# Side-chain variants of a minibinder against an AraC effector-binding domain

A tyrosine on a β-strand lies amid the helices and loops that form the binding site on this target, an AraC effector-binding domain-containing protein from Actinomycetes. The binder is a 66-residue helical miniprotein. All structures and outcomes described here are computed predictions, with no experimental check.

Target sequence: MSYEVTEVDLPERPAAVVRGHVAHDGIPAFLGGAFSAVIAAVGPRGLGPAGPAFARYRVADDGGWDIEAGFSLLAPLVGGDGEVEATTLPAGLAARTLHVGDYGMLGEAYAAVTAWLSEHDLAAAGEPWECYLDGPEVETPRTEVFFPCRPR

Starting binder: DRRRIIKAYAQSYGAMYNLERAYVNKVKRELKKDPNDPELIRKKRDGEAEMKYLAKEYKKYKKMLQ

Predicted structure:
Amino acid sequence: MSYEVTEVDLPERPAAVVRGHVAHDGIPAFLGGAFSAVIAAVGPRGLGPAGPAFARYRVADDGGWDIEAGFSLLAPLVGGDGEVEATTLPAGLAARTLHVGDYGMLGEAYAAVTAWLSEHDLAAAGEPWECYLDGPEVETPRTEVFFPCRPR
Amino acid sequence: DRRRIIKAYAQSYGAMYNLERAYVNKVKRELKKDPNDPELIRKKRDGEAEMKYLAKEYKKYKKMLQ
């Protein structure tokens, strides 16, 4: 599988997320609840969403996942709203690729970007995130993957 | 606005559907190795039912984007 990786210079973006810790098989239910909660909090306030649904993943020590999931916003969410927390998607240099295919193969996109960073003398500078671009009508859905990075 | 909200719900159900499809595809690969495992048969059935529900919700919100 071949991935085209590009460098991008990203603006800082306000975002709202729900954070959780789940086992691998709990990810779909967590994301559904998180996205719904964020929409309910920010939509009536006129804050967006301003972009596609995204999730940021970190492997936890117990083999599960720490996840923040939500949407970028038109303006910052001040004060939060219950489980919905204000955050930002980071500004600066990132490596970007587009995964076209089954979500079960997303690990290959992450591996490809990691190899590309090494080949280009760049180091990871934060947790990667993924943006979900397509619905059920697309057999090979598109997922954007972003890796914050910095020169070595 | 109301259109942004409806679009966001559609995107949410689309993402959830694609995650469930990946899970079901994994179960299907495991079933090829062990076709009579009742747990895998149940997981496939339940996963496919969830996909149908998520697709229905997605279509509902997509129709509202008139």

That tyrosine, target Tyr132, meets Ala15 of the binder's first helix. This helix runs from a nonpolar patch around target Ile39 and Phe71 to loops bearing the acidic Asp102 and Glu139, and it holds every position mutated below.

## Y23N and N25R

The binder bearing Y23N and N25R is predicted to engage the target more tightly than the starting design does. Binder Asn25 hydrogen-bonds to target Asp102, whereas Arg25 forms salt bridges with both Asp102 and Glu139. Binder Arg21 also gains a salt bridge to Glu139. At position 23, tyrosine has no steady contact and asparagine only grazes target His24 and Pro28. Charge pairing is the likely benefit, though neither mutation is tested alone. This variant becomes the current lead.

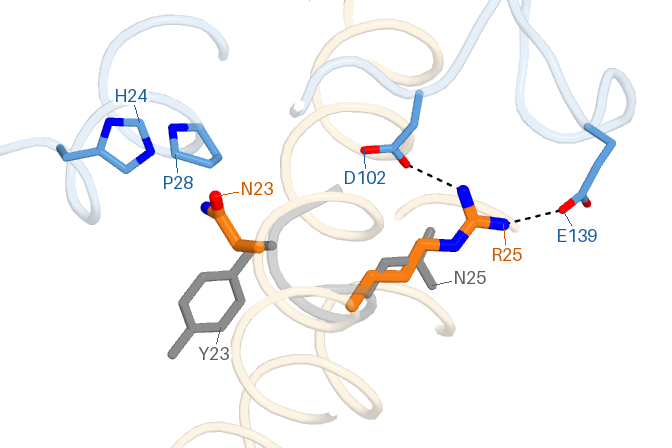
Y23N and N25R near target His24, Pro28, Asp102 and Glu139, with old side chains gray, new ones orange and target residues blue. These views use one predicted model apiece and draw its polar contacts as dashes; the text follows the consensus of the predictions, so the two can differ.

## Y17V

All told, the Y17V variant is predicted to bind far more weakly than the current lead. Both side chains rest against target Pro136, but with valine, binder Arg21 and Arg25 lose their salt bridges to target Glu139, and Arg21 loses its hydrogen bond to the Val138 backbone. The broad ring may hold this target loop in register with the arginines.

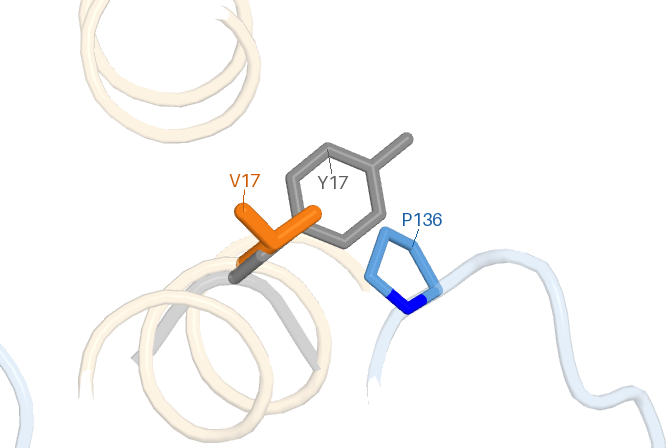
Y17V beside target Pro136, with the old binder laid onto the new pose.

## A15E and L19H

When A15E and L19H are modeled, the complex is destabilized. Binder Glu15 keeps the contact with target Tyr132, reaches Phe35 and hydrogen-bonds to Tyr103. His19 adds target Ile27 and Tyr132 to leucine's partners, while binder Asn18 leaves target Pro141. Burying polar groups probably costs more than the added contacts repay, but the two mutations cannot be separated.

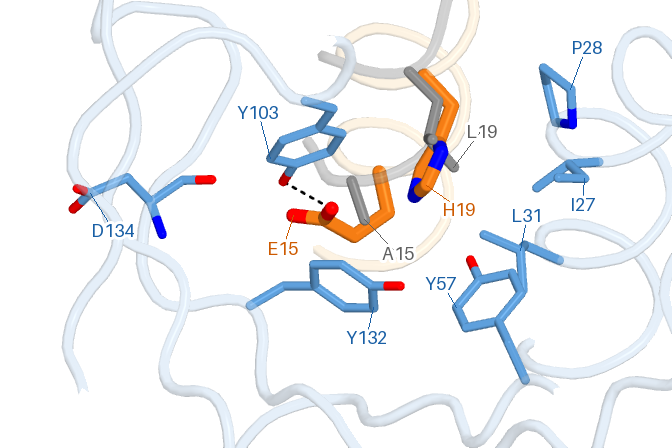
A15E and L19H among target Ile27, Pro28, Leu31, Tyr103 and Tyr132.

## A15K

The binder bearing A15K is expected to engage the target far less tightly than the current lead does. Binder Ala15 sits against target Tyr132, but the lysine variant cannot be placed reliably, so its contacts are unknown. A long, charged chain plausibly does not fit a space that suits a methyl group.

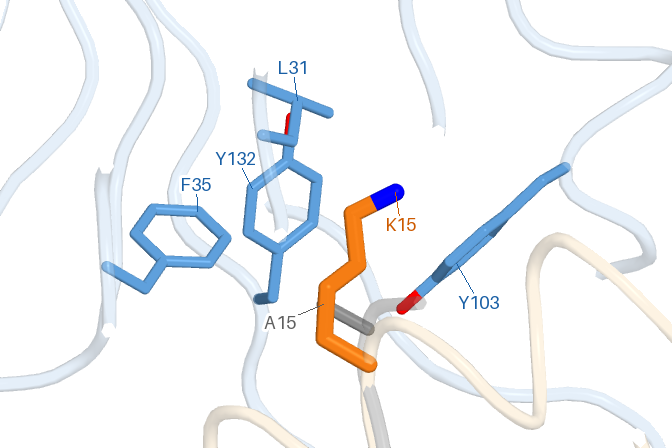
A15K with target Leu31, Phe35, Tyr103 and Tyr132.

## R4N and L19E

Overall, the variant with R4N and L19E has weaker predicted binding. Binder Arg4 hydrogen-bonds to the target Pro49 backbone and lies against Leu74, while Asn4 only brushes Pro49. Binder Glu19 keeps leucine's partners and adds target Ile27, but brings its negative charge near target Glu130. Repulsion there is a reasonable suspect, although the losses at position 4 may contribute.

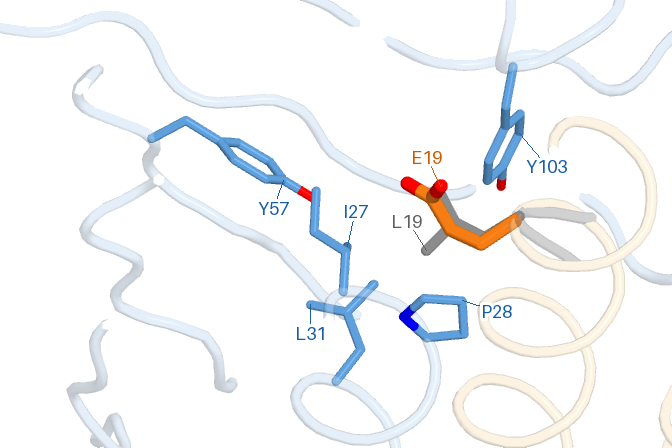
L19E among target Ile27, Pro28, Leu31, Tyr57 and Tyr103.

## M16Y

Modeling M16Y leaves the stability of the complex about the same. Binder Met16 covers target Gly32, and tyrosine extends that contact to Pro28 and Ala29. Binder Lys43 gains a salt bridge to target Asp25, while Arg21 loses its own to target Glu139. These changes may offset each other, and the mutation is not kept.

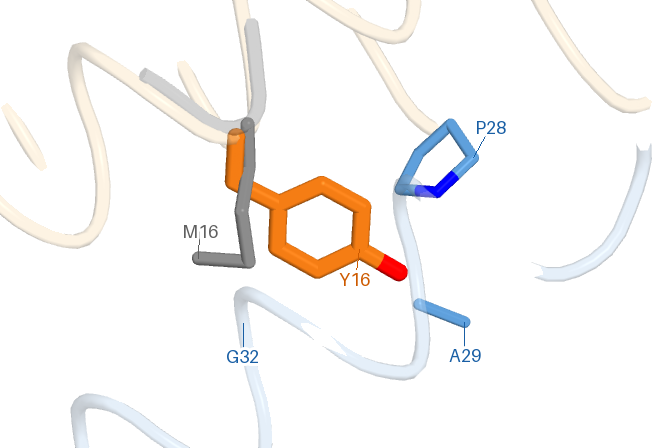
M16Y beside target Pro28, Ala29 and Gly32.

## M16Q

With M16Q, the binder is predicted to engage the target more tightly than the current lead does. Glutamine lies on target Gly32 just as methionine does, and the only new interaction is a hydrogen bond from binder Arg21 to the target Glu139 backbone. The local contacts do not explain the gain. M16Q joins Y23N and N25R in the current lead.

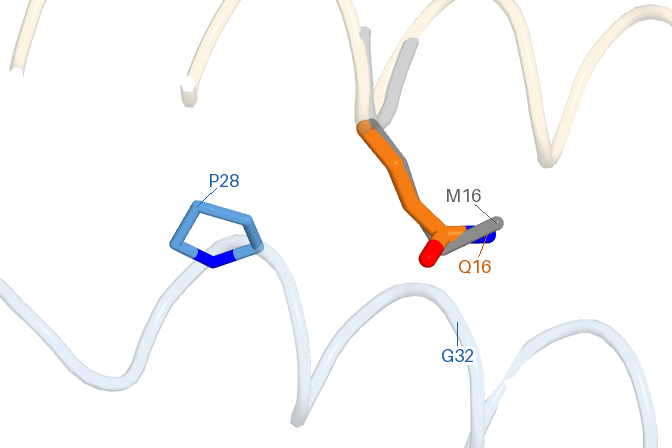
M16Q beside target Pro28 and Gly32.

## I5V

On balance, the I5V variant is computed to bind no differently. Binder Ile5 touches target Ile39 and Gly43, while valine, one carbon shorter, reaches only Ile39. The glycine contact appears to be worth little. The current lead retains isoleucine.

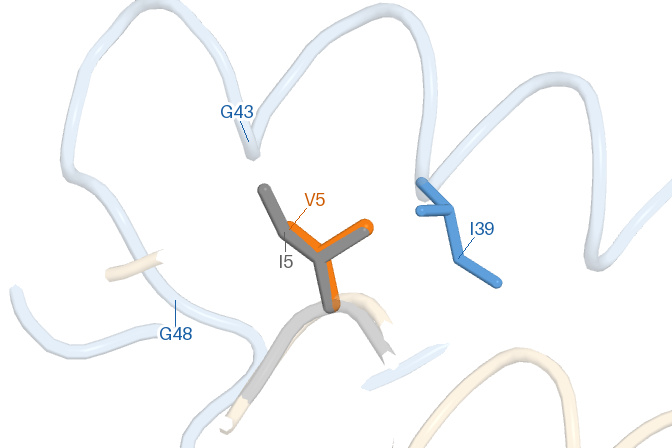
I5V near target Ile39, Gly43 and Gly48.

## L19W

When L19W is modeled, the complex is stabilized. Binder Leu19 contacts target Pro28, Leu31 and Tyr103. Tryptophan gives up Leu31 but adds His24, Ile27, Leu106 and Tyr132, with a hydrogen bond to Tyr132. The indole seems to fill this largely nonpolar pocket more completely.

Elsewhere, binder Glu20 settles against target Pro28, binder Asn23 hydrogen-bonds to the target Asp25 backbone, and Ala55 on the binder's second helix meets target Pro136. L19W is carried into the current lead.

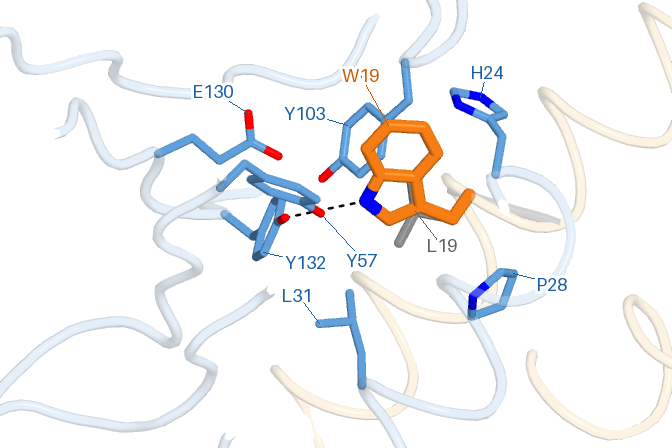
L19W among target His24, Pro28, Leu31, Tyr103 and Tyr132.

## A8V and E20G

The binder bearing A8V and E20G is predicted to hold the target far less tightly than the current lead does. Valine has the same target neighbors as alanine (Ile39, Pro49 and Phe71), while glycine nearly loses glutamate's contact with target Pro28. Binder Arg4 and Tyr9 part from target Leu74 and Ser36, respectively, and binder Arg21 loses its hydrogen bond to the target Glu139 backbone. Valine may crowd a snug site, and glycine may loosen the helix; either could be responsible.

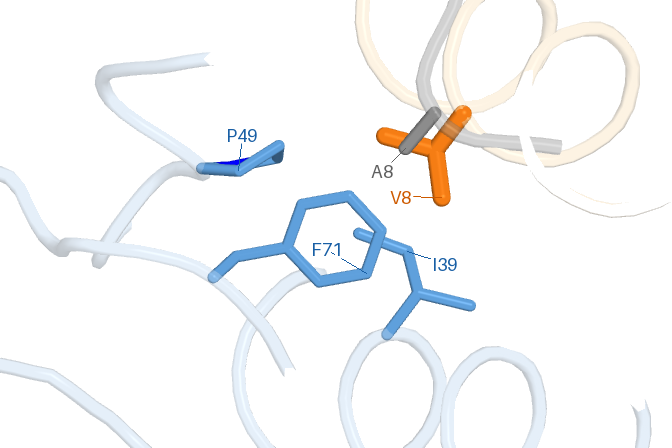
A8V against target Ile39, Pro49 and Phe71.

## R21Y

All told, predicted binding is about the same for R21Y. Binder Arg21 makes a salt bridge and a backbone hydrogen bond with target Glu139, whereas tyrosine merely skims Asp102. Binder Gln11 picks up target Pro52. Arg21 seems dispensable, perhaps because binder Arg25 still pairs with the acidic loops. The current lead stands.

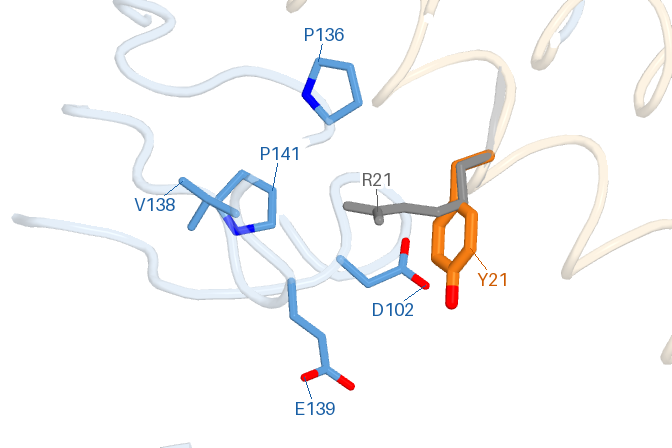
R21Y near target Asp102, Pro136, Val138, Glu139 and Pro141.

## R4E and Q11N

With R4E and Q11N, the modeled complex is essentially as stable as before. Binder Glu4 loses arginine's contacts with target Gly48 and Leu74 and its hydrogen bond to Pro49. Binder Asn11 keeps glutamine's hydrogen bond to the target Ala53 backbone and adds another to the Tyr132 backbone. The effects may cancel, or both may be small. Neither mutation is kept.

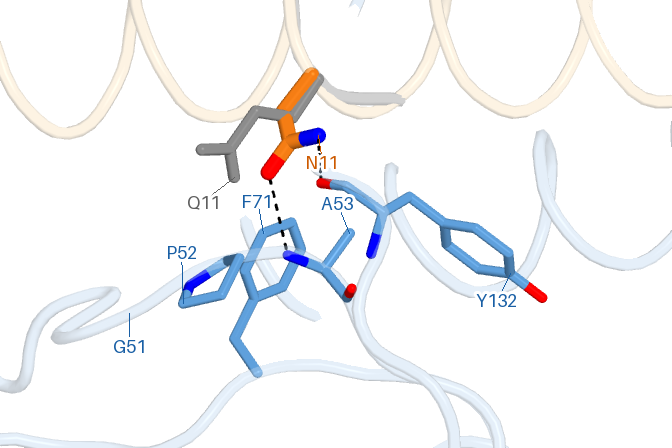
Q11N near target Gly51, Pro52, Ala53, Phe71 and Tyr132.

## S12N

The S12N binder is expected to engage the target about as tightly as the current lead does. Like serine, asparagine lies against target Phe35, and it adds hydrogen bonds to Ser36 and the Gly32 backbone. Binder Tyr9, however, loses touch with Ser36. New hydrogen bonds often just replace those made with water, which may apply here. Serine stays.

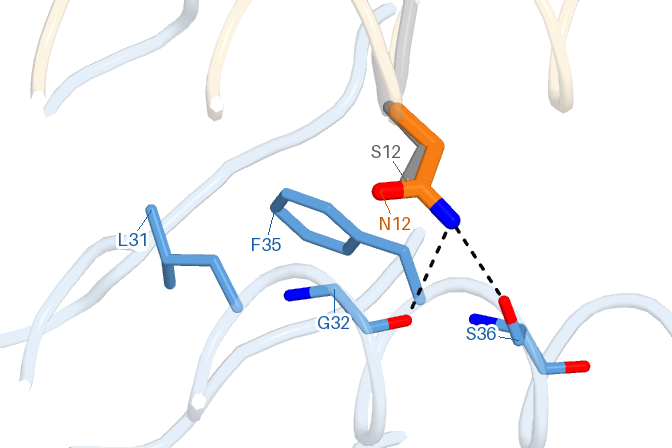
S12N beside target Leu31, Gly32, Phe35 and Ser36.

## R21E

Overall, the R21E variant is predicted to bind no differently. Glutamate loses arginine's interactions with target Glu139 and finds no lasting partner, while binder Asn18 gains a hydrogen bond to target Tyr103. Tolerance of both tyrosine and a reversed charge suggests that position 21 contributes little. The current lead is unchanged.

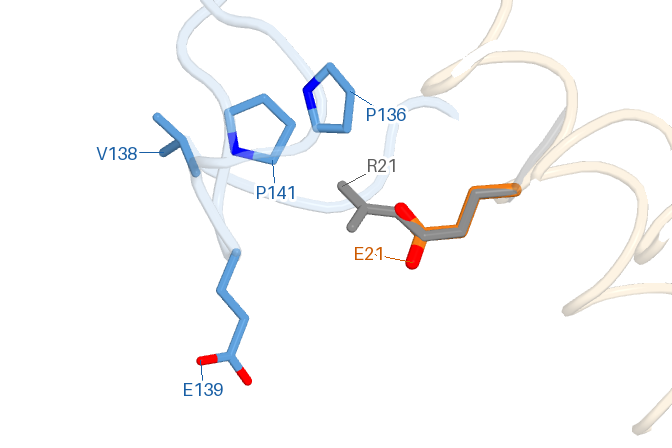
R21E near target Pro136, Val138, Glu139 and Pro141.

## Y9H

When Y9H is modeled, the complex is largely unaffected. Binder Tyr9 spans target Ser36 and Ile39, and the smaller histidine ring keeps only Ile39. As at position 5, trimming seems acceptable while that nonpolar contact remains. Tyrosine is retained.

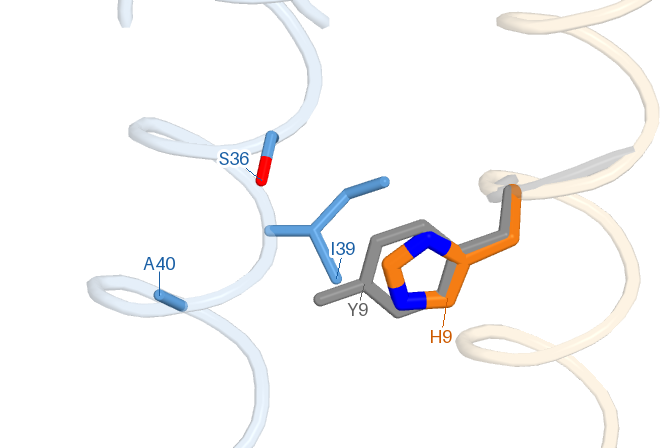
Y9H beside target Ser36, Ile39 and Ala40.

## W19F

The binder bearing W19F is computed to engage the target about as tightly as the current lead does. Phenylalanine loses target His24 and the hydrogen bond to Tyr132, but gains Leu31 and still contacts Ile27, Pro28, Tyr103, Leu106 and Tyr132. Aromatic packing therefore seems to matter more than the hydrogen bond. Tryptophan remains in the current lead.

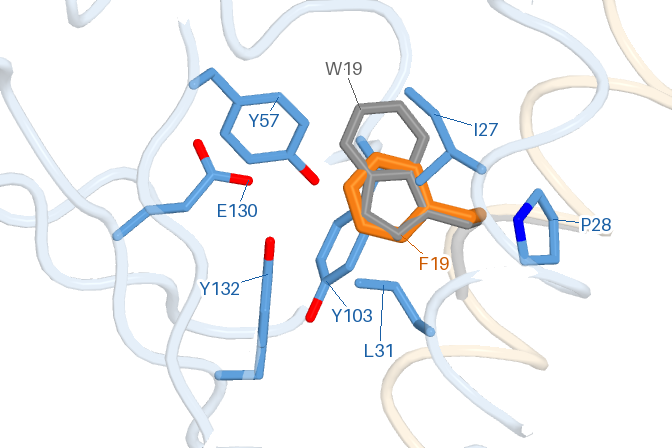
W19F among target Ile27, Pro28, Leu31, Tyr103 and Tyr132.

## A22S and K33E

Taken together, A22S and K33E leave predicted binding about the same. Serine preserves alanine's contact with target Tyr103 and adds hydrogen bonds to Asp102 and the Gly104 backbone. Binder Asn23 loses its hydrogen bond to target Asp25, and binder Arg21 shifts its backbone partner from target Glu139 to Val138. Position 33 has no steady contact with either side chain. The polar gains and losses may balance, and neither mutation is kept.

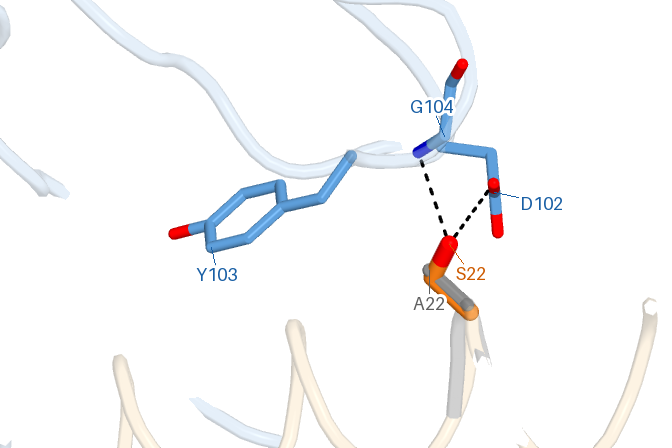
A22S beside target Asp102, Tyr103 and Gly104.

## The resulting design

The best design in the series carries M16Q, L19W, Y23N and N25R. It is predicted to bind far better than the starting binder, and its interface is modeled with confidence.

Final binder: DRRRIIKAYAQSYGAQYNWERANVRKVKRELKKDPNDPELIRKKRDGEAEMKYLAKEYKKYKKMLQ

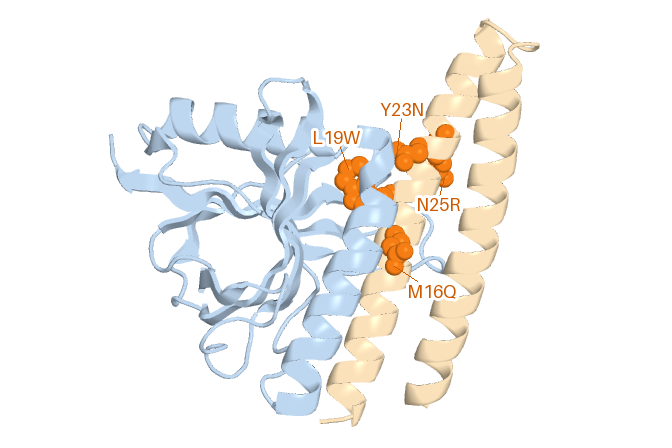
The final complex, with the target pale blue, the binder pale orange and side chains that differ from the start as orange spheres.

## What this target wants from a binder

The predictions favor a helix with a large aromatic side chain, tryptophan or phenylalanine, at position 19, in the pocket lined by target Ile27, Pro28, Tyr103, Leu106 and Tyr132. They strongly favor tyrosine over valine at position 17, against target Pro136. They also favor Arg25 facing target Asp102 and Glu139, tested only together with Asn23, and glutamine over methionine at position 16, for reasons that remain unclear.

Alanine is the best-supported choice at binder positions 8 and 15, opposite target Phe71 and Tyr132. Lysine at 15 is strongly disfavored on its own. Glutamate at 15, histidine or glutamate at 19, asparagine at 4, valine at 8 and glycine at 20 all warrant caution, though each appears only in a disfavored pair.

Binder positions 5, 9, 12 and 21 tolerate the substitutions tried, as do 11, 22 and 33 within paired mutations. Extra hydrogen bonds alone are no assurance of tighter predicted binding. The predictions instead favor filling the aromatic pocket, keeping close-packed positions small and uncharged, and presenting positive charge to the acidic loops from position 25.